A tryptophan on a helix is the most distinctive residue of this site on the calponin-homology (CH) domain of Arabidopsis thaliana Fimbrin-3. The site also includes a helical glutamate and a loop bearing an aspartate.

Target sequence: QSEKGSFVLHINRYLGDDPFLKQFLPLDPDSNDLYELVKDGVLLCKLINIAVPGTIDERAINTKRVLNPWERNENHTLCLNSAKAVGCSVVNIGTQDLAEGRPHLVLGLISQLIKIQL

Starting binder, a 119-residue nanobody (VHH): QLQLVESGGGLVQPGGSLRLSCEASGFTFSASNMYWYRQAPGKQRELVAFIDSGGETGYADSVKGRFTISRDNAKNTVYLQMNSLRPEDTAIYYCVTIGVRGGIWGKYWGKGTPVTVSS

Backbone model:
């Protein structure tokens, strides 16, 4: 979708120099790679810190090369709780939805974070 | 202020049992996910068990079937029942939650309670 493409370009622009994420960026805005990258929770936690700097202690984000499901759950819990605190509506989004990379929920959350940033 | 206070650790023989407790304050406990981590000498901290706000639980493979996590929302307390203890369970056990202090979201740790399993 063109909206997904614009979100991918935004992510590439603002997170392209992130020490951990740069190995996965830039994403192709015409691909579905965004939905795979969000599954471990790192991208979304870091996007929250772009939107409102200092929201999440970066040390709390699990950034190991391979995360088990519980470590992913920690990242997604951190994401949803902090997103709510900075003003996102997350009522319909659970940690399992993000772990599965469900497109409409992922895009909805990213849209809200981009609006808070800009 | 968010606080986590563990208790119940001690010295126990192999095959024995211990029950750890963690009293929580300074946040809405019933809405939180709670975790037990441990750190053995010379090793990295590892997740042992978690319980979410809805009561769903998970365990590391190394403790599955021997440890049971539970919560009592009326007492703001999470428990770890440790049965069939082995020397390799020797570690400092930490209560952990994902929360906020001073506007900063993160993982927040208690001081830990030491457990020694030795014959």
């Amino acid at each position: 979708q063109s909206e997904k493409g614009s979100f991918v370009l935004h992510i590439n622009r603002y997170l392209g120099d992130d020490p951990f994420l740069k190995q996965f960026l830039p994403l192709d805005p015409d691909s579905n790679d965004l939905y795979e990258l969000v599954k471990d929770g790192v991208l979304l936690c870091k996007l929250i810190n772009i939107a409102v700097p200092g929201t999440i202690d970066e040390r709390a984000i699990n950034t190991k090369r391979v995360l088990n499901p519980w470590e992913r759950n920690e990242n997604h819990t951190l994401c949803l709780n902090s997103a709510k605190a900075v003003g996102c509506s997350v009522v319909n989004i659970g940690t399992q939805d993000l772990a599965e990379g469900r497109p409409h929920l992922v895009l909805g959350l990213i849209s809200q974070l981009i609006k808070i940033q800009l | 202020q968010l606080q986590l206070v563990e208790s119940g650790g001690g010295l126990v023989q192999p095959g024995g049992s211990l029950r750890l407790s963690c009293e929580a304050s300074g946040f809405t406990f019933s809405a939180s996910n709670m975790y037990w981590y441990r750190q053995a000498p010379g090793k990295q901290r590892e997740l042992v068990a978690f319980i979410d706000s809805g009561g769903e639980t998970g365990y590391a493979d190394s403790v599955k079937g021997r440890f049971t996590i539970s919560r009592d929302n009326a007492k703001n307390t999470v428990y770890l029942q440790m049965n069939s203890l082995r020397p390799e369970d020797t570690a400092i056990y930490y209560c952990v939650t994902i929360g906020v202090r001073g506007g900063i979201w993160g993982k927040y740790w208690g001081k830990g309670t030491p457990v020694t399993v030795s014959s």

All structures here are predicted, and the binding outcomes are computed from them rather than measured. Numbering runs sequentially along each chain, not by an antibody scheme. Every mutation is in the nanobody, and each design is built on and compared with the best so far, called the reference.

## Design 1

Problem: Is G106S deleterious to binding of the target?

Solution: No; it is predicted to be advantageous, and this design becomes the reference. In CDR3, glycine only grazes target A60 and L78. Serine rests against target D57 and hydrogen-bonds to it, which suggests that a small hydroxyl side chain suits this aspartate.

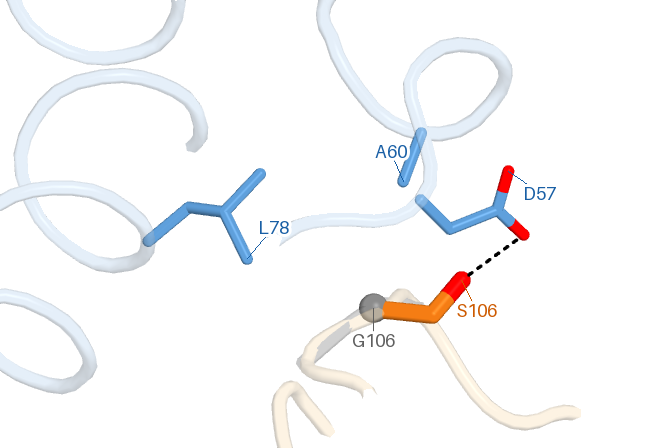
G106S beside target D57, A60 and L78, with the old side chain gray, the new one orange and target residues blue. The close-ups each come from a single predicted structure, whose polar contacts are dashed; only those that persist from model to model count as bonds in the text.

## Design 2

Problem: How does E56G+V100A rate as a modification to binding?

Solution: Beneficial, most likely, by prediction, and both mutations are kept. Neither position 56 in CDR2 nor 100 in CDR3 holds a steady contact with the target before or after, so the contacts do not explain the gain.

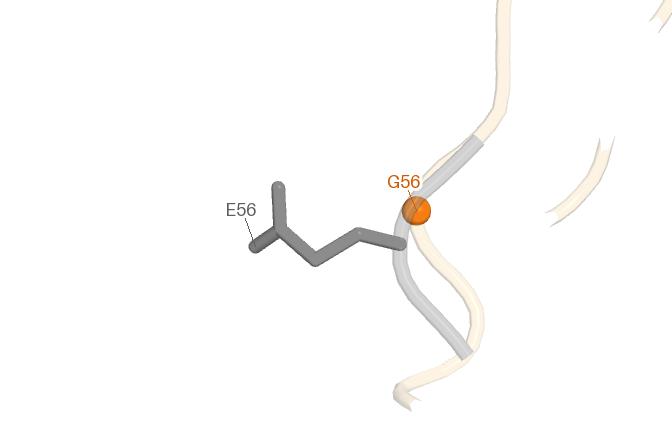
E56G, with no target residue near enough to draw.

## Design 3

Problem: Does the S106K design bind the target more tightly than the reference does?

Solution: No, it is predicted to bind far less tightly, so serine stays. S106 hydrogen-bonds to target D57, whereas the lysine design cannot be placed reliably. Although its charge complements aspartate, lysine may be too long for this spot.

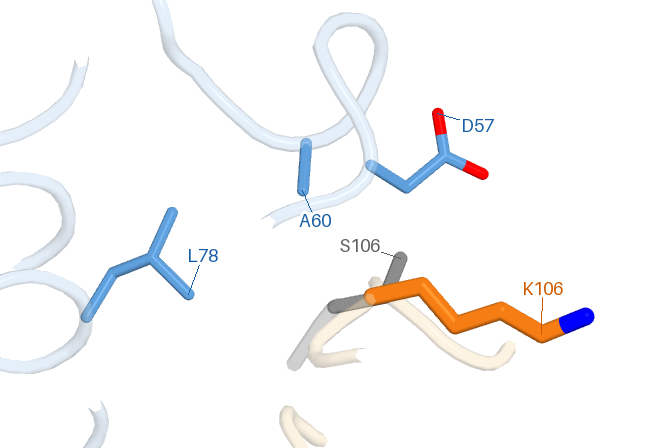
S106K with target D57, A60 and L78.

## Design 4

Problem: How does Y59F fare against the target compared with the reference?

Solution: It fares about equally in the prediction and is not adopted. Either ring at this CDR2 position merely brushes target W70, so the tyrosine hydroxyl appears to add little.

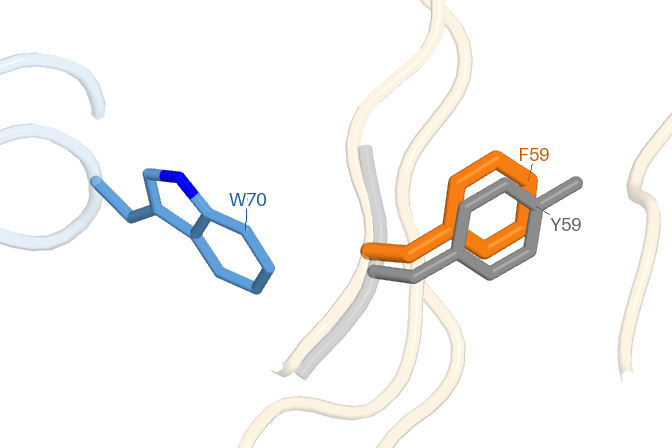
Y59F with target W70.

## Design 5

Problem: Is G58T+G102D deleterious to binding?

Solution: No; the pair is computed to be advantageous and joins the reference. In CDR2, threonine lies against target W70, which glycine hardly reached. Position 102 in CDR3 still has no lasting target contact, and binder K107 stops packing against target A60. The added surface against the tryptophan may help, but neither mutation is tested alone.

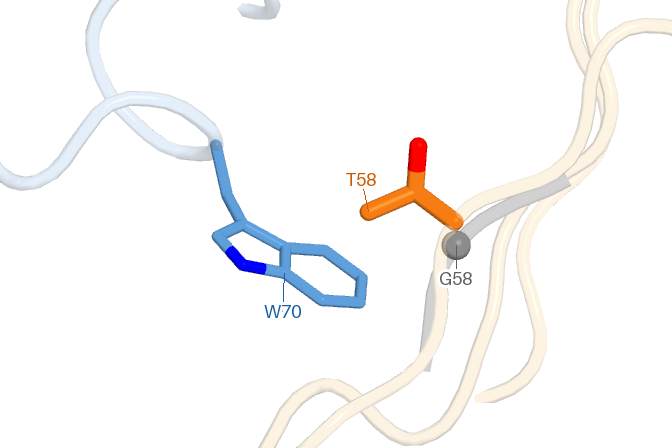
G58T with target W70.

## Design 6

Problem: How would you rate T28D as a modification?

Solution: Most likely neutral for predicted binding, and it is not carried forward. Neither threonine nor aspartate at this CDR1 position engages the target consistently. Elsewhere, binder W105 picks up packing against target T55, without evident benefit.

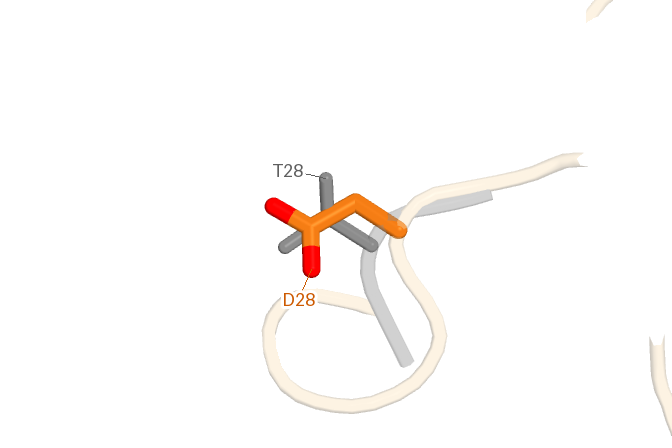
T28D, with no target residue within drawing range.

## Design 7

Problem: Does I98S+W105Y bind more tightly than the reference?

Solution: No, far less tightly as modelled, and the reference stands. These CDR3 residues normally cover much of the site: I98 lies on target E74, T77 and L78, and W105 on target I56, N81, S82 and A85. The new design has no dependable bound arrangement. Lost hydrophobic bulk is a plausible cause, at either position or both.

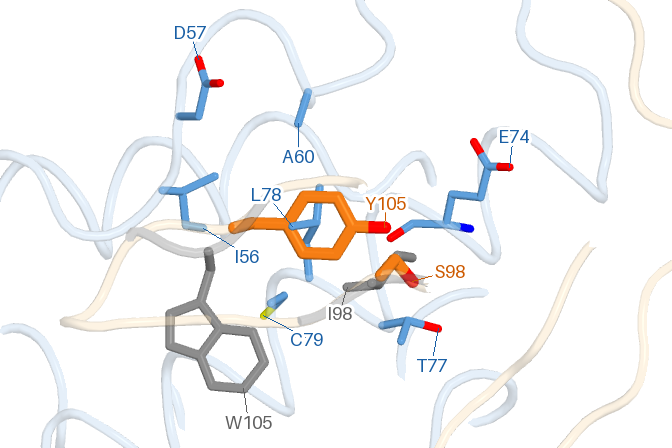
I98S+W105Y laid onto the earlier design's pose, with target I56, D57, A60, E74, T77, L78 and C79.

## Design 8

Problem: Could you briefly describe how I104G+W105Y fares relative to the reference?

Solution: It is predicted to fare far worse and is dropped. In the reference, I104 leans on target D57, while the W105 backbone hydrogen-bonds to the backbone of target T55 and D57. Glycine and a smaller ring may loosen this stretch of CDR3, but the new placement is too uncertain to show how.

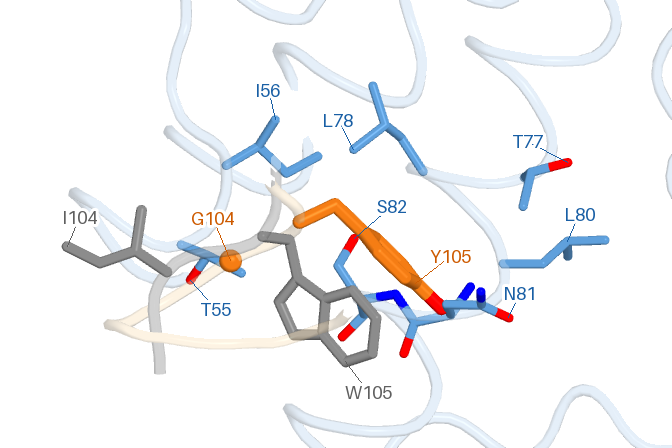
I104G+W105Y laid onto the earlier design's pose, with target T55, I56, T77, L78, L80, N81 and S82.

## Design 9

Problem: Is G103R+S106T deleterious to binding of the target?

Solution: Yes, strongly deleterious in the prediction, so neither mutation is kept. Threonine preserves serine's hydrogen bond and packing with target D57. Arginine, also in CDR3, skims target G54 and T55, where glycine skimmed only the latter. Such similar contacts leave the large loss unexplained.

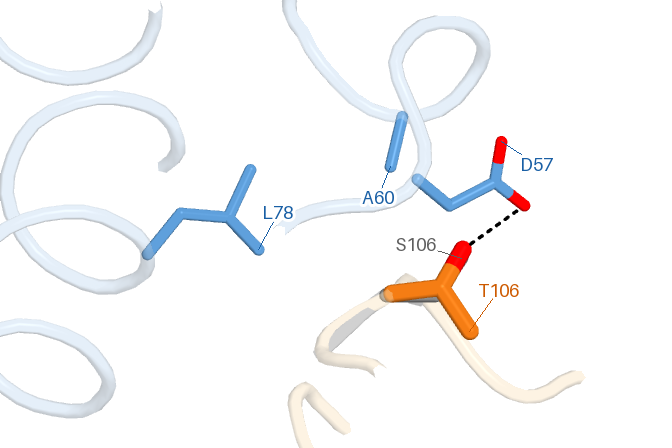
S106T with target D57, A60 and L78.

## Design 10

Problem: How does T58E+K107E rate as a change to binding?

Solution: Most likely very harmful, according to the computation, and the reference holds. There, T58 meets target W70, and K107 in CDR3 forms a salt bridge with target E74. No trustworthy complex emerges with the two glutamates. Reversing the charge at 107 could turn attraction into repulsion, though T58E may contribute too.

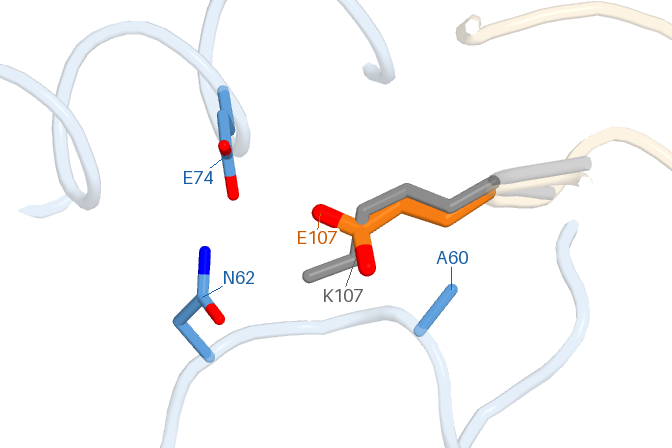
K107E with target A60, N62 and E74.

## Design 11

Problem: Does Y35N+T58L hold the target more tightly than the reference does?

Solution: No, about as tightly by prediction, and it is not adopted. In CDR1, Y35 packs against target E74, whereas asparagine only grazes target W70. Leucine at 58 gives up threonine's contact with that tryptophan. Both original contacts seem dispensable, at least in this combination.

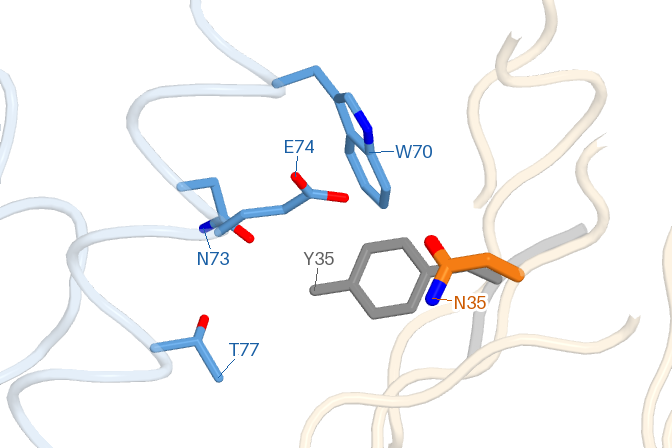
Y35N with target W70, N73, E74 and T77.

## Design 12

Problem: In short, how does S106N+K107N fare compared with the reference?

Solution: It fares far worse as modelled and is set aside. The pair replaces both the serine bonded to target D57 and the lysine paired with target E74, and no reliable placement is found. Neutral asparagine cannot form a salt bridge and may crowd position 106, but these effects cannot be separated.

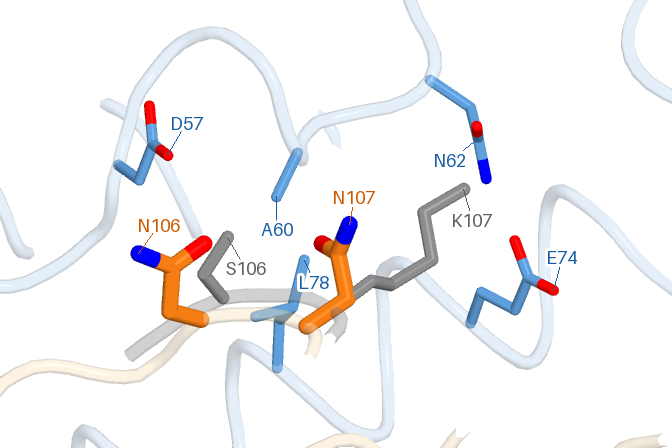
S106N+K107N laid onto the earlier design's pose, with target D57, A60, N62, E74 and L78.

## Design 13

Problem: Is F50V+W105S deleterious to binding?

Solution: Yes, it is predicted to be deleterious, and the reference remains. Valine in CDR2 still meets target W70, as phenylalanine did. Serine at 105 keeps the backbone bonds and the contact with target I56, but trades packing against target N81, S82 and A85 for a hydrogen bond to S82. That bond may be a poor substitute for a broad ring, although F50V could share the blame.

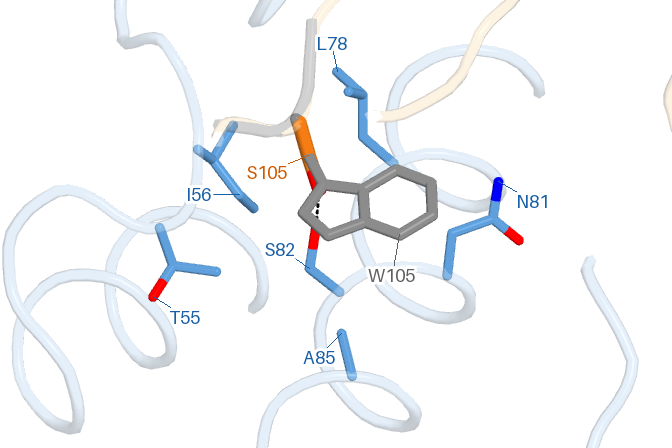
W105S with target T55, I56, L78, N81, S82 and A85.

## Design 14

Problem: How would you rate W105I+S106G?

Solution: Harmful to predicted binding, most likely, so it is discarded. Isoleucine retains the backbone bonds but packs only against target S82. Glycine surrenders the serine's hydrogen bond to target D57, undoing the first design's mutation. Both losses plausibly matter.

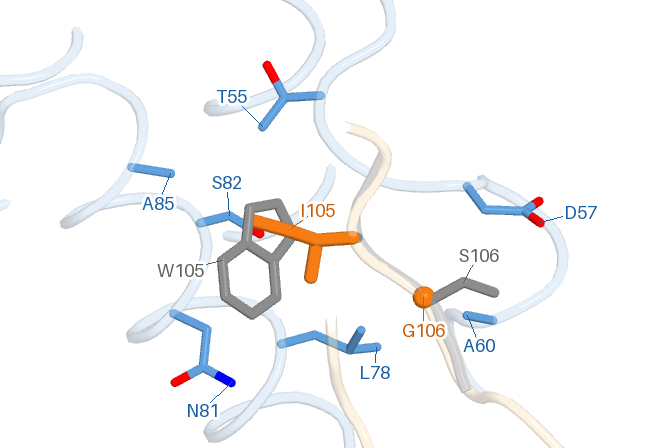
W105I+S106G with target T55, D57, A60, L78, N81, S82 and A85.

## Design 15

Problem: Does I98T+W105Y bind more tightly than the reference?

Solution: No, it is expected to bind far less tightly and is not kept. Tyrosine reaches the same target residues as tryptophan, while threonine scarcely meets target E74, T77 and L78, where isoleucine packed. This points toward lost nonpolar contact at 98, without clearing W105Y.

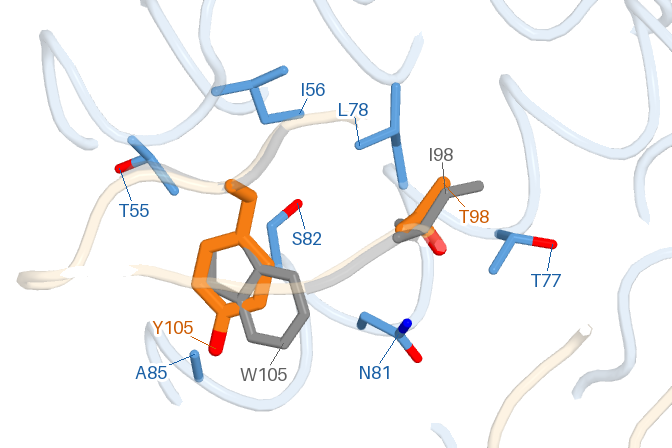
I98T+W105Y with target T55, I56, T77, L78, N81, S82 and A85.

## Design 16

Problem: Could you say briefly how T58I+W105S fares compared with the reference?

Solution: It fares far worse in the prediction, leaving the reference unchanged. Isoleucine maintains threonine's contact with target W70. Serine again hydrogen-bonds to target S82 but loses tryptophan's packing along that helix. The missing ring is a likely factor, though the contacts do not explain why the drop exceeds that of F50V+W105S.

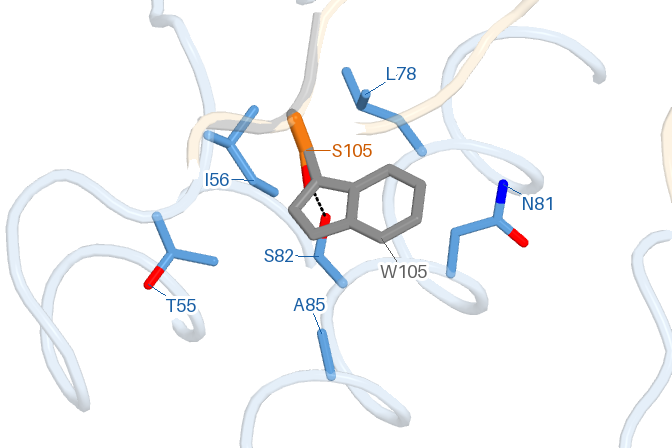
W105S with target T55, I56, L78, N81, S82 and A85.

## What the target asks of a binder

The best overall is design 5, which carries G106S+E56G+V100A+G58T+G102D. It is predicted to bind far better than the starting nanobody, with a confidently modelled interface.

Final sequence: QLQLVESGGGLVQPGGSLRLSCEASGFTFSASNMYWYRQAPGKQRELVAFIDSGGGTTYADSVKGRFTISRDNAKNTVYLQMNSLRPEDTAIYYCVTIGARDGIWSKYWGKGTPVTVSS

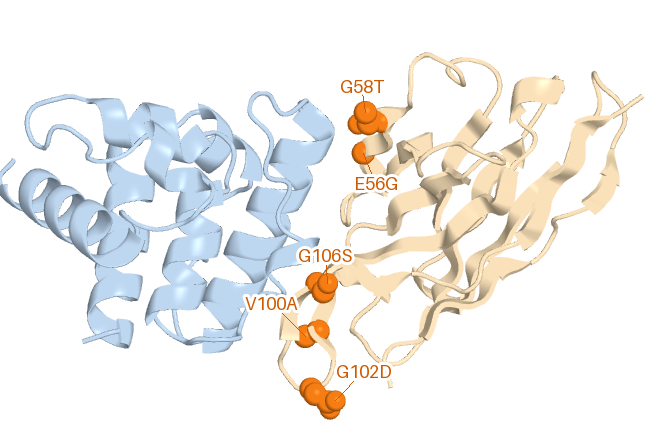
The whole final complex, with the target pale blue, the binder pale orange and side chains that differ from the start as orange spheres.

The predictions favor an interface carried by CDR3. Hydrophobic I98 covers target E74, T77 and L78. W105 spreads its large ring over target I56, N81, S82 and A85 while its backbone pairs with target T55 and D57. I104 and the small hydrogen-bonding S106 meet target D57, and positively charged K107 pairs with target E74. Of these preferences, only serine at 106 is isolated by single mutations.

Around this core, binder L47, F50 and T58 offer nonpolar surface to target W70, while binder Y35 packs against target E74 and binder Y37 hydrogen-bonds to it. Positions 28 and 59 tolerate the mutations tried, as do 35 and 58 in Y35N+T58L. The predictions argue against lysine at 106, and against combinations that shrink I98, I104 or W105, replace S106, or remove the positive charge at 107.